# Reading a Nanobody Interface, One Swap at a Time

The target is an HNHc domain-containing protein from an uncultured Caudovirales phage; the binder is a nanobody, a single antibody domain, numbered here straight along its chain.

Target sequence: MKRSTIRRTIKHKDPVTPGVRELVLKRDRGCIASRIGMPGLCGSQFGPSPYPTLEIDHVNNAGLGKRGPSTQENLVTLCGLHHRMKTEQGRIWRPKINDYLSELYSES

Starting binder sequence: QVQLQESGGGLVQAGGSLRLSCAVSGISSLPKIMYWYRQAPGKQRELVAIILKNLNPTYADSAKGRFTISRDNTKNTVYLQMDNLKPEDTAVYYCNALHLNTEYWGQGTQVTVSS

The predicted pose of the binder on its target:
């Protein structure tokens, strides 16, 4: 699966490896916004598009303003539009994204 | 070894209905997320529907309002109910699963919709 060329990953101490990125993209089969009830059409950071950009979101933080771990259990695929929405409205959407991940990785 | 087996395809007239089944073996319970795909002759394989255990299913635009994905955890089976079928729904339908980071595909079942 091809990396998005629209967004450059900013280097940090725990980057998303190509293998983890591929697993997350394959798992999610696109933007997961509709599965968690996010409104609006998928697109880029510039608006709705029939060809949305796909980005990998770190769902939970590690505290002190730092991103949480770059593992499949803390990563989801969102289009640019919905990724921006999650960033701006994290208090609303982070719990719903965590419900999605909990369904995938919960033992019971 | 996880194995997926589709069934329930066949020939149906436009406006008719079919229910496809995907029986999953080799594991004690259905994977947490299951998919239906289809591939028409000369076209790319396309996603039709996604089902999770407790969240709402998701459908491709072409399937919304006509197709219903469901799961029966006691039978380790996923279904695709297809209503109001159209000739453009003619394709081989595949169920698909991701289990322990490995992707599995069934052999497919042919659906043919005549006018």
């Amino acid at each position: 699966m091809k990396r998005s060329t629209i967004r450059r990953t900013i280097k940090h101490k725990d980057p998303v490896t190509p293998g983890v990125r591929e697993l997350v993209l394959k798992r999610d089969r696109g933007c997961i916004a509709s599965r968690i009830g996010m409104p609006g059409l998928c697109g880029s950071q510039f608006g709705p598009s029939p060809y949305p950009t796909l980005e990998i979101d770190h769902v939970n933080n590690a505290g002190l303003g730092k991103r949480g771990p770059s593992t499949q259990e803390n990563l989801v695929t969102l289009c640019g539009l919905h990724h921006r929405m999650k960033t701006e409205q994290g208090r609303i959407w982070r719990p719903k994204i965590n419900d999605y991940l909990s369904e995938l990785y919960s033992e019971s | 070894q996880v194995q997926l087996q589709e069934s329930g395809g066949g020939l149906v007239q436009a406006g008719g209905s079919l229910r496809l089944s995907c029986a999953v073996s080799g594991i004690s319970s259905l994977p947490k997320i299951m998919y239906w795909y289809r591939q028409a002759p000369g076209k790319q394989r396309e996603l039709v529907a996604i089902i999770l255990k407790n969240l709402n299913p998701t459908y491709a635009d072409s399937a919304k309002g006509r197709f219903t994905i469901s799961r029966d955890n006691t039978k380790n089976t996923v279904y695709l109910q297809m209503d109001n079928l159209k000739p453009e729904d003619t394709a081989v339908y595949y169920c698909n699963a991701l289990h322990l980071n490995t992707e599995y595909w069934g052999q497919g079942t042919q659906v043919t919709v005549s006018s």

All structures here are computed models, and whether a swap strengthens, weakens or leaves binding unchanged was likewise judged by computation, not measured.

## The first two loops, near target L104 and E103

The first candidate carries K32Y/I33F/K53N, and it is predicted to bind far worse than the starting design, which remains the reference. In that reference, binder K32 (first loop, CDR1) packs against target L104 and its side chain hydrogen-bonds to the backbone of target S106. Binder I33 also rests on L104. Binder K53, in the second loop (CDR2), lies against target E103 and bonds to it through its own backbone. With the swaps, the model cannot place the interface reliably. One likely factor is the loss of two positive charges near the acidic E103, but the three swaps cannot be separated.

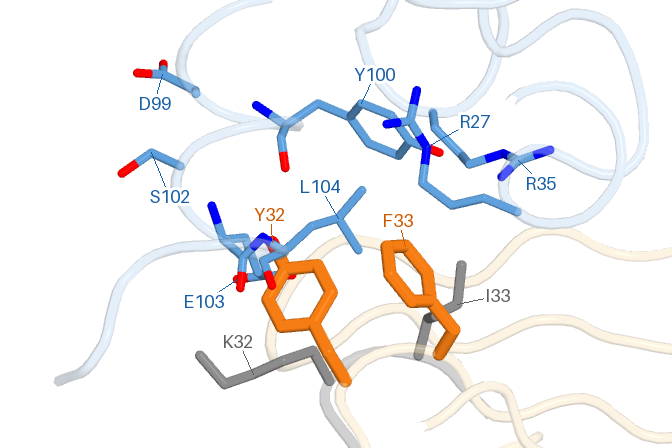
K32Y and I33F laid onto the earlier design's pose, with the old side chains in gray, the new ones in orange and target residues including L104, E103 and Y100 in blue. Dashes in these pictures mark polar contacts in a single prediction; some don't hold up in repeat predictions, and the text doesn't count them.

The next candidate, I33L/L55F/N101L, outperforms the reference in silico by a wide margin and becomes the new reference. Binder L33 now reaches target R27 as well as L104. Binder F55, in CDR2, covers target I36, D99, Y100 and E103, where leucine packed only on Y100 and made a backbone hydrogen bond to E103. Binder L101, in the third loop (CDR3), keeps the contact with target L23 that asparagine had. Elsewhere, binder K32 gains a salt bridge (a pairing of opposite charges) with E103, while the backbone bonds from binder K53 and N54 to E103 disappear. The larger nonpolar surface at 55 probably helps, though the gain belongs to the set.

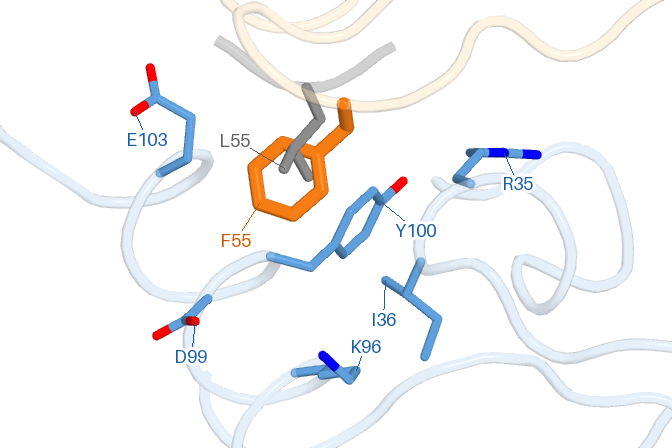
L55F beside target residues I36, D99, Y100 and E103.

L33Y/L101F follows, and computed binding goes down sharply; the reference stands. Binder L33 had been packing on target R27 and L104, and binder L101 on target L23. Neither aromatic replacement has a dependable modelled position. Tyrosine brings a polar hydroxyl to a spot that leucine filled with a purely nonpolar side chain, which may count against it. Because both positions change together, the contacts do not show which swap matters more.

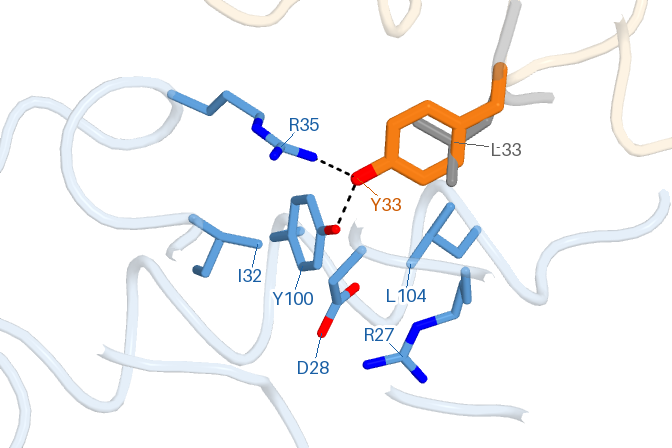
L33Y beside target residues R27, Y100 and L104.

## The second loop, near target R35 and Y100

L52F/N56D is predicted to be strongly deleterious, so the reference is unchanged. Binder L52 sits against target Y100, E103 and L104. Binder N56 hydrogen-bonds through its side chain to the backbone of target S34, pairs backbone to backbone with target R35, and packs on R35 too. The new arrangement is too uncertain to read. Aspartate's negative charge might be expected to suit R35, so simple charge matching does not explain the result, and the contacts offer no clear alternative.

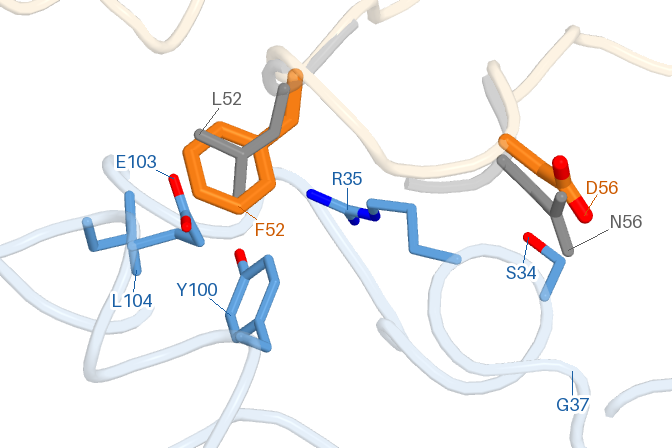
L52F and N56D beside target residues S34, R35, Y100 and E103.

T58W comes alone, and it is predicted to bind better, a plain gain that makes it the new reference. Binder T58, late in CDR2, hydrogen-bonds to target R35 and packs on it. Tryptophan gives up that bond and keeps the packing, while nearby binder I50 loses its own contact with R35. The likely benefit is tryptophan's broad aromatic surface lying against the arginine, which would outweigh one lost hydrogen bond.

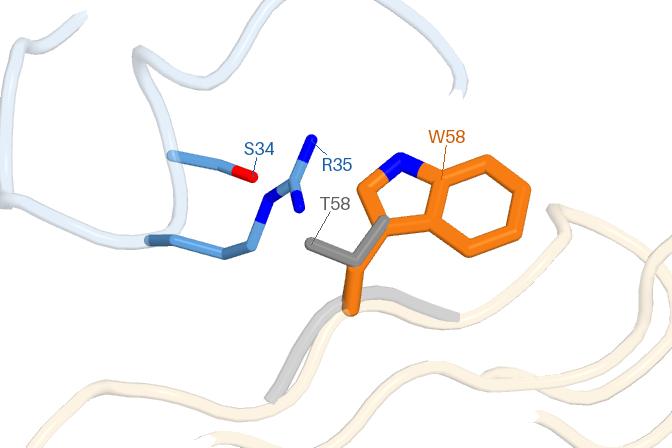
T58W beside target residues S34 and R35.

W58Q tests the same position with a polar side chain, and it underperforms the reference in silico, which therefore stays. Binder Q58 still packs on target R35, and it adds hydrogen bonds to R35 and to the backbone of target C31. Binder I50 also touches R35 again, though binder K32 drops its bond to the backbone of target S106. More hydrogen bonds, then, do not mean better predicted binding. This fits the idea that aromatic surface is worth more here than polar reach.

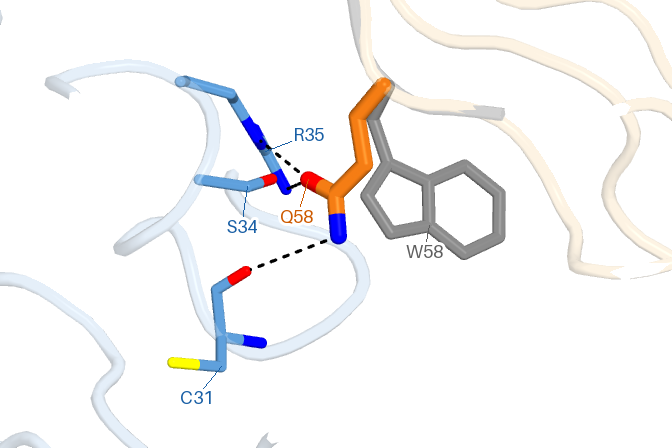
W58Q beside target residues C31, S34 and R35.

With L52R/F55Y, computed binding falls a long way, and the reference is kept. Binder L52 packs on target Y100, E103 and L104; binder F55 covers I36, D99, Y100 and E103. The replacements have no trustworthy modelled placement. Both swaps add polarity where the reference uses nonpolar side chains, a plausible cost even with the acidic E103 close by. How much each contributes is unknown.

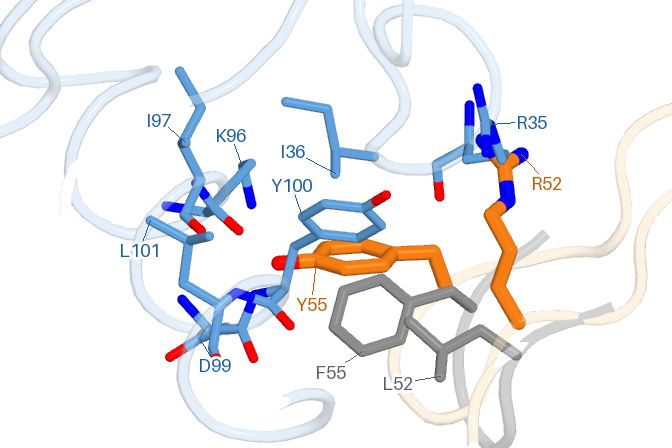
L52R and F55Y laid onto the earlier design's pose, beside target residues I36, D99 and Y100.

## The third loop and Y35, near target R27 and R29

N96R, a single swap in CDR3, is predicted to bind far worse, and the reference holds. Binder N96 is a small, neutral residue whose side chain hydrogen-bonds to target R29. Arginine there would set one positive charge near another, and repulsion is the natural suspect. The model gives no settled position for the new side chain.

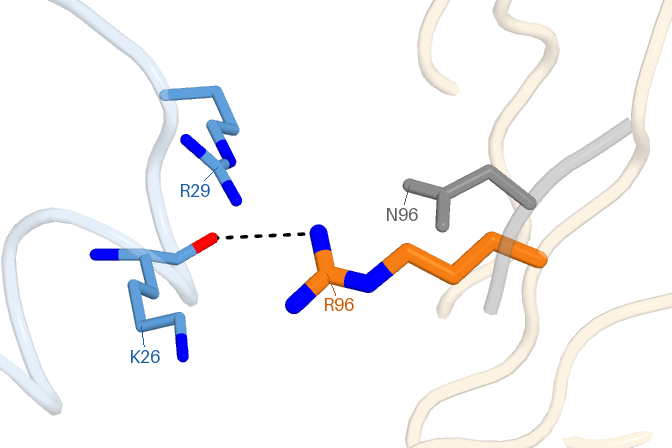
N96R beside target residues K26 and R29.

Y35Q, also alone, is predicted to be severely deleterious; the reference does not move. Binder Y35, at the end of CDR1, hydrogen-bonds through its side chain to the backbone of target R27 and packs on target R29. Glutamine can still form hydrogen bonds, but it has neither the aromatic ring nor the hydroxyl of tyrosine. That may be why the modelled interface loses its definition.

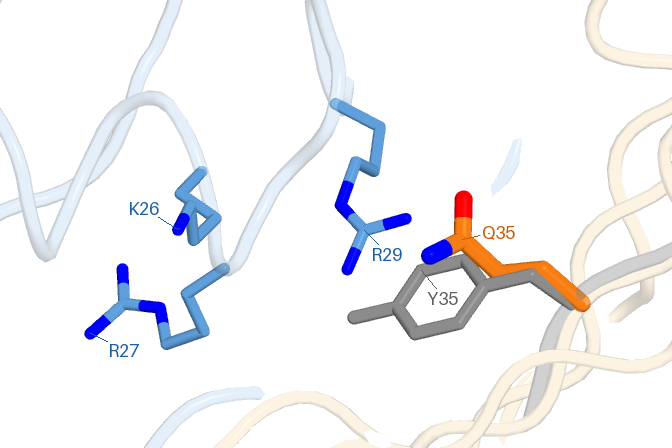
Y35Q laid onto the earlier design's pose, beside target residues K26, R27 and R29.

N96W/L98D is another pair, and it does far worse than the reference by prediction, leaving it in place. Binder N96 supplies the hydrogen bond to target R29, while binder L98 packs on target R27. Aspartate could in principle attract R27, so the result suggests that opposite charge alone does not replace what these two residues provide together. Neither new side chain can be located with confidence, and the blame cannot be divided.

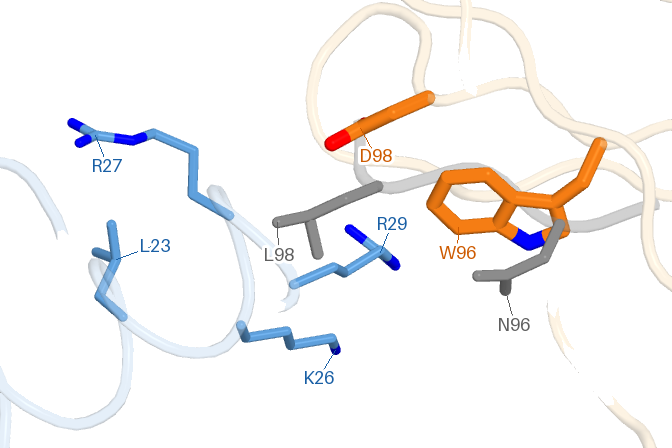
N96W and L98D beside target residues L23, R27 and R29.

L101W is predicted to be neutral, so the reference is retained. Binder L101 packs on target L23 alone. Tryptophan keeps that contact and spreads onto target R27, Q72 and Y105. The contacts do not explain why this wider coverage brings no predicted gain; they do show that this edge of the interface can accept a much larger nonpolar side chain.

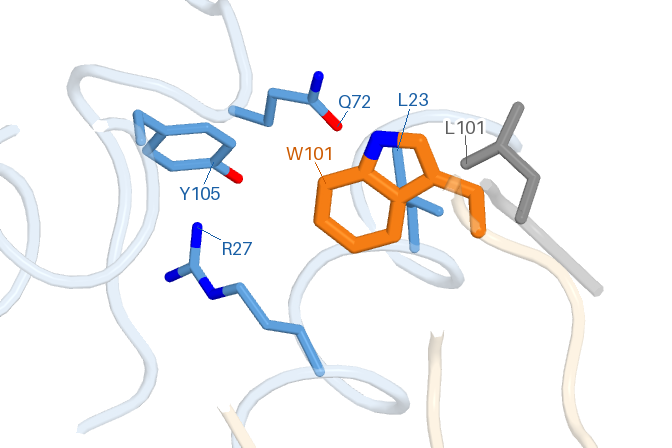
L101W beside target residues L23, R27, Q72 and Y105.

L33F/Y35N is predicted to weaken binding greatly, and it is not carried forward. Binder L33 packs on target R27 and L104, and its neighbor Y35 holds the backbone of R27 and packs on R29. Asparagine, like glutamine before it, lacks tyrosine's ring and hydroxyl, which probably hurts. The effect of phenylalanine at 33 cannot be isolated, since no reliable contacts emerge for either residue.

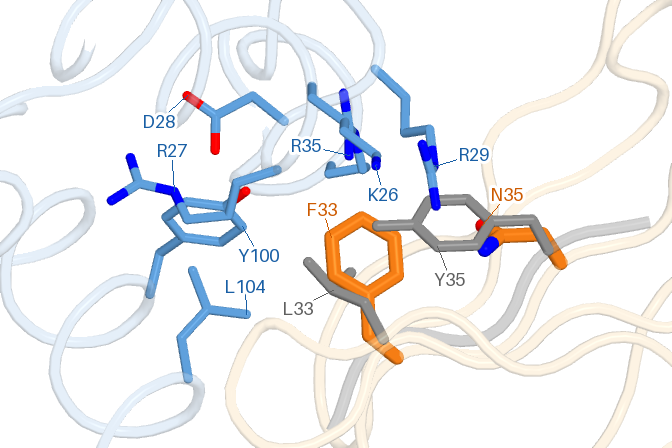
L33F and Y35N beside target residues R27, R29 and L104.

E103R reverses a charge in CDR3, and computed binding drops steeply; the reference remains. Binder E103, not to be confused with the target's own E103, forms salt bridges with target K26 and R29. Arginine would turn those attractions into repulsions, the simplest reading of the loss. The model finds no convincing arrangement for it.

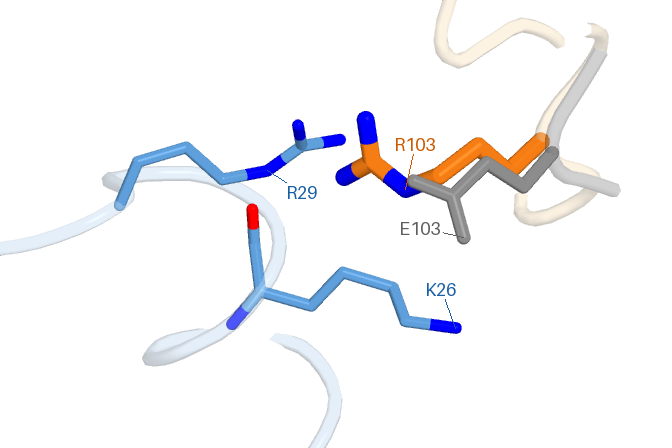
E103R laid onto the earlier design's pose, beside target residues K26 and R29.

## Across the loops, from L104 to R29

L33M/N54G is predicted to bind better than the reference, a plain improvement, and takes its place. Binder M33 keeps leucine's contacts with target R27 and L104 and adds target Y100. Binder N54 made only marginal contact with target E103, and glycine makes no lasting contact with the target at all. Methionine's longer nonpolar side chain may account for the added packing, but glycine's share in the gain cannot be ruled out.

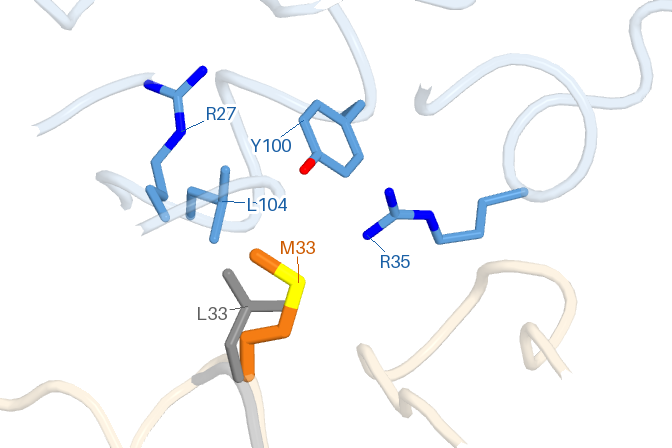
L33M beside target residues R27, Y100 and L104.

L52W/L98Y/L101M fares far worse in the predictions, so the reference continues. Three leucines change at once: binder L52 on target Y100, E103 and L104; L98 on target R27; and L101 on target L23. None of the replacements settles into a dependable position. The larger side chains at 52 and 98 may not fit where leucine does, but with three swaps together this is only a possibility.

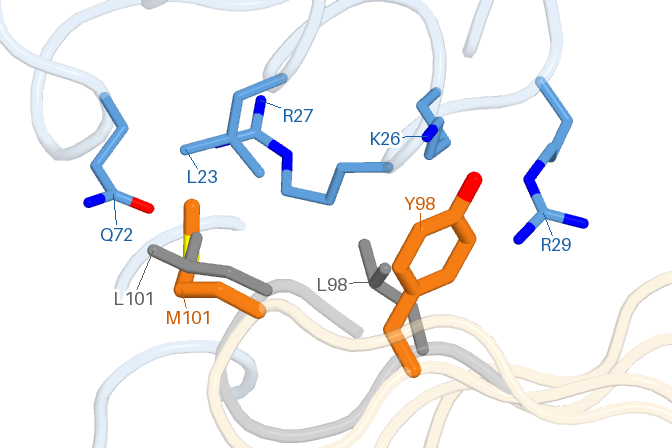
L98Y and L101M laid onto the earlier design's pose, beside target residues L23, R27 and R29.

S29V/Y35W/L98Q is also predicted to be heavily deleterious, and the reference is untouched. Binder S29 has only slight contact with target S108, whereas Y35 and L98 contact target R27 directly and Y35 also packs on R29. Tryptophan keeps an aromatic ring at 35 but lacks tyrosine's hydroxyl, which may cost the bond to R27's backbone. Glutamine also puts a polar group where leucine packed, and the uncertain model does not separate these effects.

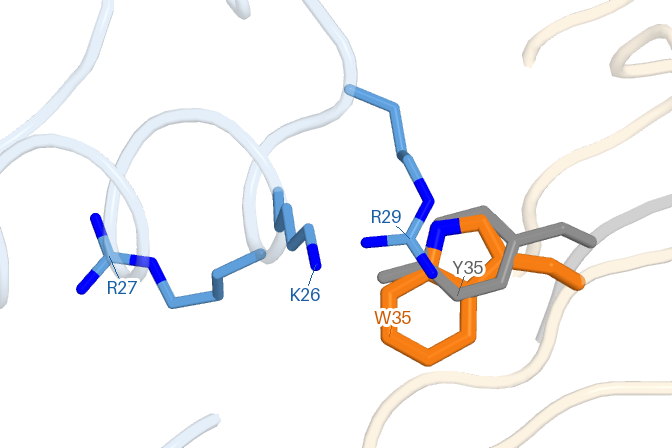
Y35W beside target residues K26, R27 and R29.

M33I/K53R/W58S is predicted to bind far worse; the reference survives. Here the new contacts can be read. Binder I33 keeps target L104 but loses R27 and Y100. Binder R53 forms a salt bridge with target E103, yet binder K32 loses both its salt bridge and its backbone-directed hydrogen bond there. Binder S58 hydrogen-bonds to target R35 and packs on it, but with far less surface than tryptophan. Reduced nonpolar and aromatic packing is a reasonable explanation for the combined loss.

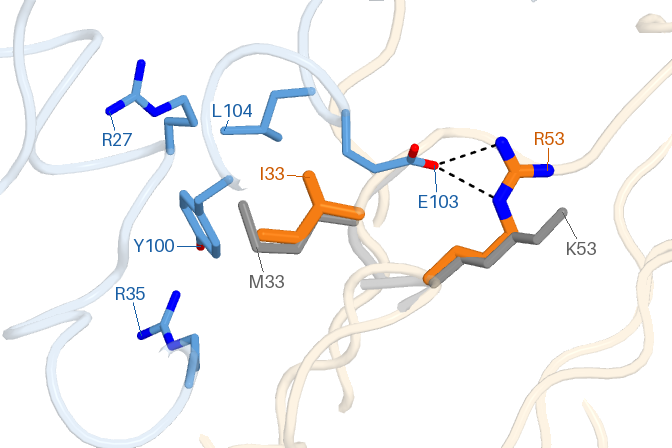
M33I and K53R beside target residues R27, Y100, E103 and L104.

Y35R/I50L/L101Q brings another large predicted loss, and the reference is kept. Binder Y35 serves target R27 and R29, binder I50 packs on R29, and binder L101 packs on target L23. An arginine at 35 adds positive charge beside two target arginines, so repulsion probably contributes. No firm contacts can be assigned to the three new residues, and the other swaps may matter too.

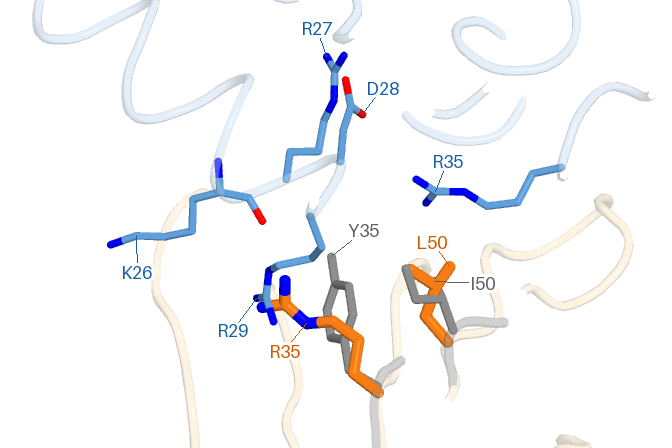
Y35R and I50L laid onto the earlier design's pose, beside target residues R27 and R29.

F55I/W58Y is far weaker than the reference by computation and is set aside. Binder I55 still packs on target Y100 and E103 and picks up R35, but it loses I36 and D99. Binder Y58 stays on R35. Further away, binder K32 loses its salt bridge with E103 and its packing on L104, and binder N56 loses its bond to the backbone of S34. Both swaps shrink the aromatic surface, a likely contributor, though the pair cannot be split.

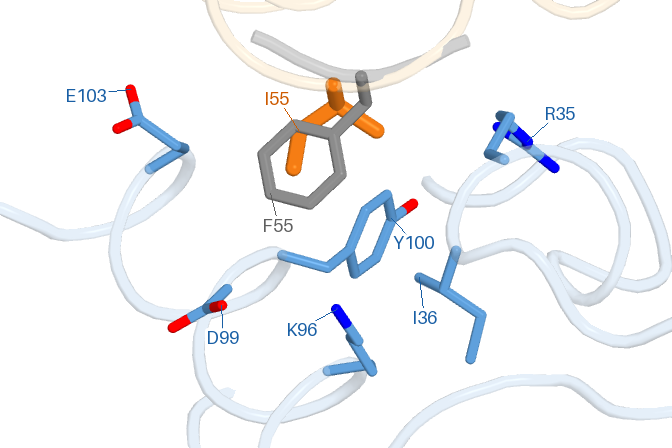
F55I beside target residues I36, D99, Y100 and E103.

The overall best is therefore the L33M/N54G candidate, which also carries L55F, T58W and N101L from earlier rounds. It is predicted to bind far better than the starting design.

Final binder sequence: QVQLQESGGGLVQAGGSLRLSCAVSGISSLPKMMYWYRQAPGKQRELVAIILKGFNPWYADSAKGRFTISRDNTKNTVYLQMDNLKPEDTAVYYCNALHLLTEYWGQGTQVTVSS

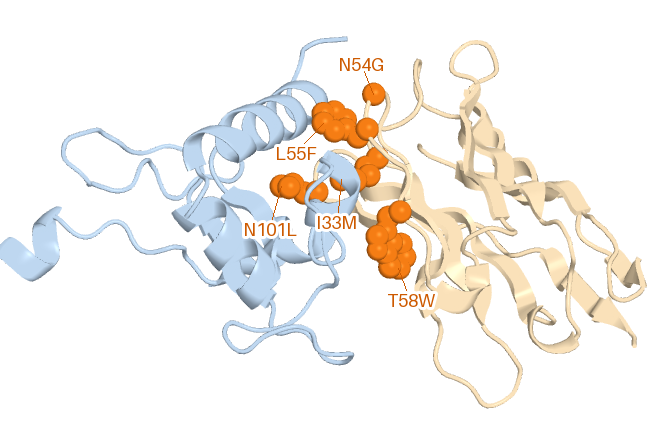
The whole final complex, with the target in pale blue, the binder in pale orange and the side chains that differ from the start as orange spheres.

## What this target wants from a binder

The predictions favor a nonpolar center flanked by well-placed polar and charged groups. Around target Y100 and L104, they favor methionine at binder 33, leucine at 52 and phenylalanine at 55. Aromatic swaps at 33, larger or charged ones at 52, and tyrosine or isoleucine at 55 all appear in losing candidates, though always with companions.

At binder 58, the evidence is cleaner: tryptophan over target R35 beats both threonine and glutamine in single swaps. Extra hydrogen bonds do not make up for its aromatic surface. Nearby, N56 is best kept for its links to target S34 and R35, with the caution that its one replacement was tested alongside another swap.

The target's basic patch, K26, R27 and R29, favors tyrosine at binder 35, asparagine at 96 and glutamate at 103. Single swaps support all three, and added positive charge at 96 or 103 is predicted to be especially costly. Leucine at 98 looks worth keeping against R27, although its replacements never came alone.

Lysine at binder 32 suits target E103, but its only direct replacement came in a group. Binder 101 is more tolerant, since leucine and tryptophan are predicted to be equivalent there. Overall, the predictions favor keeping the nonpolar packing and the charge pairing intact together, and not trading either for a few more contacts.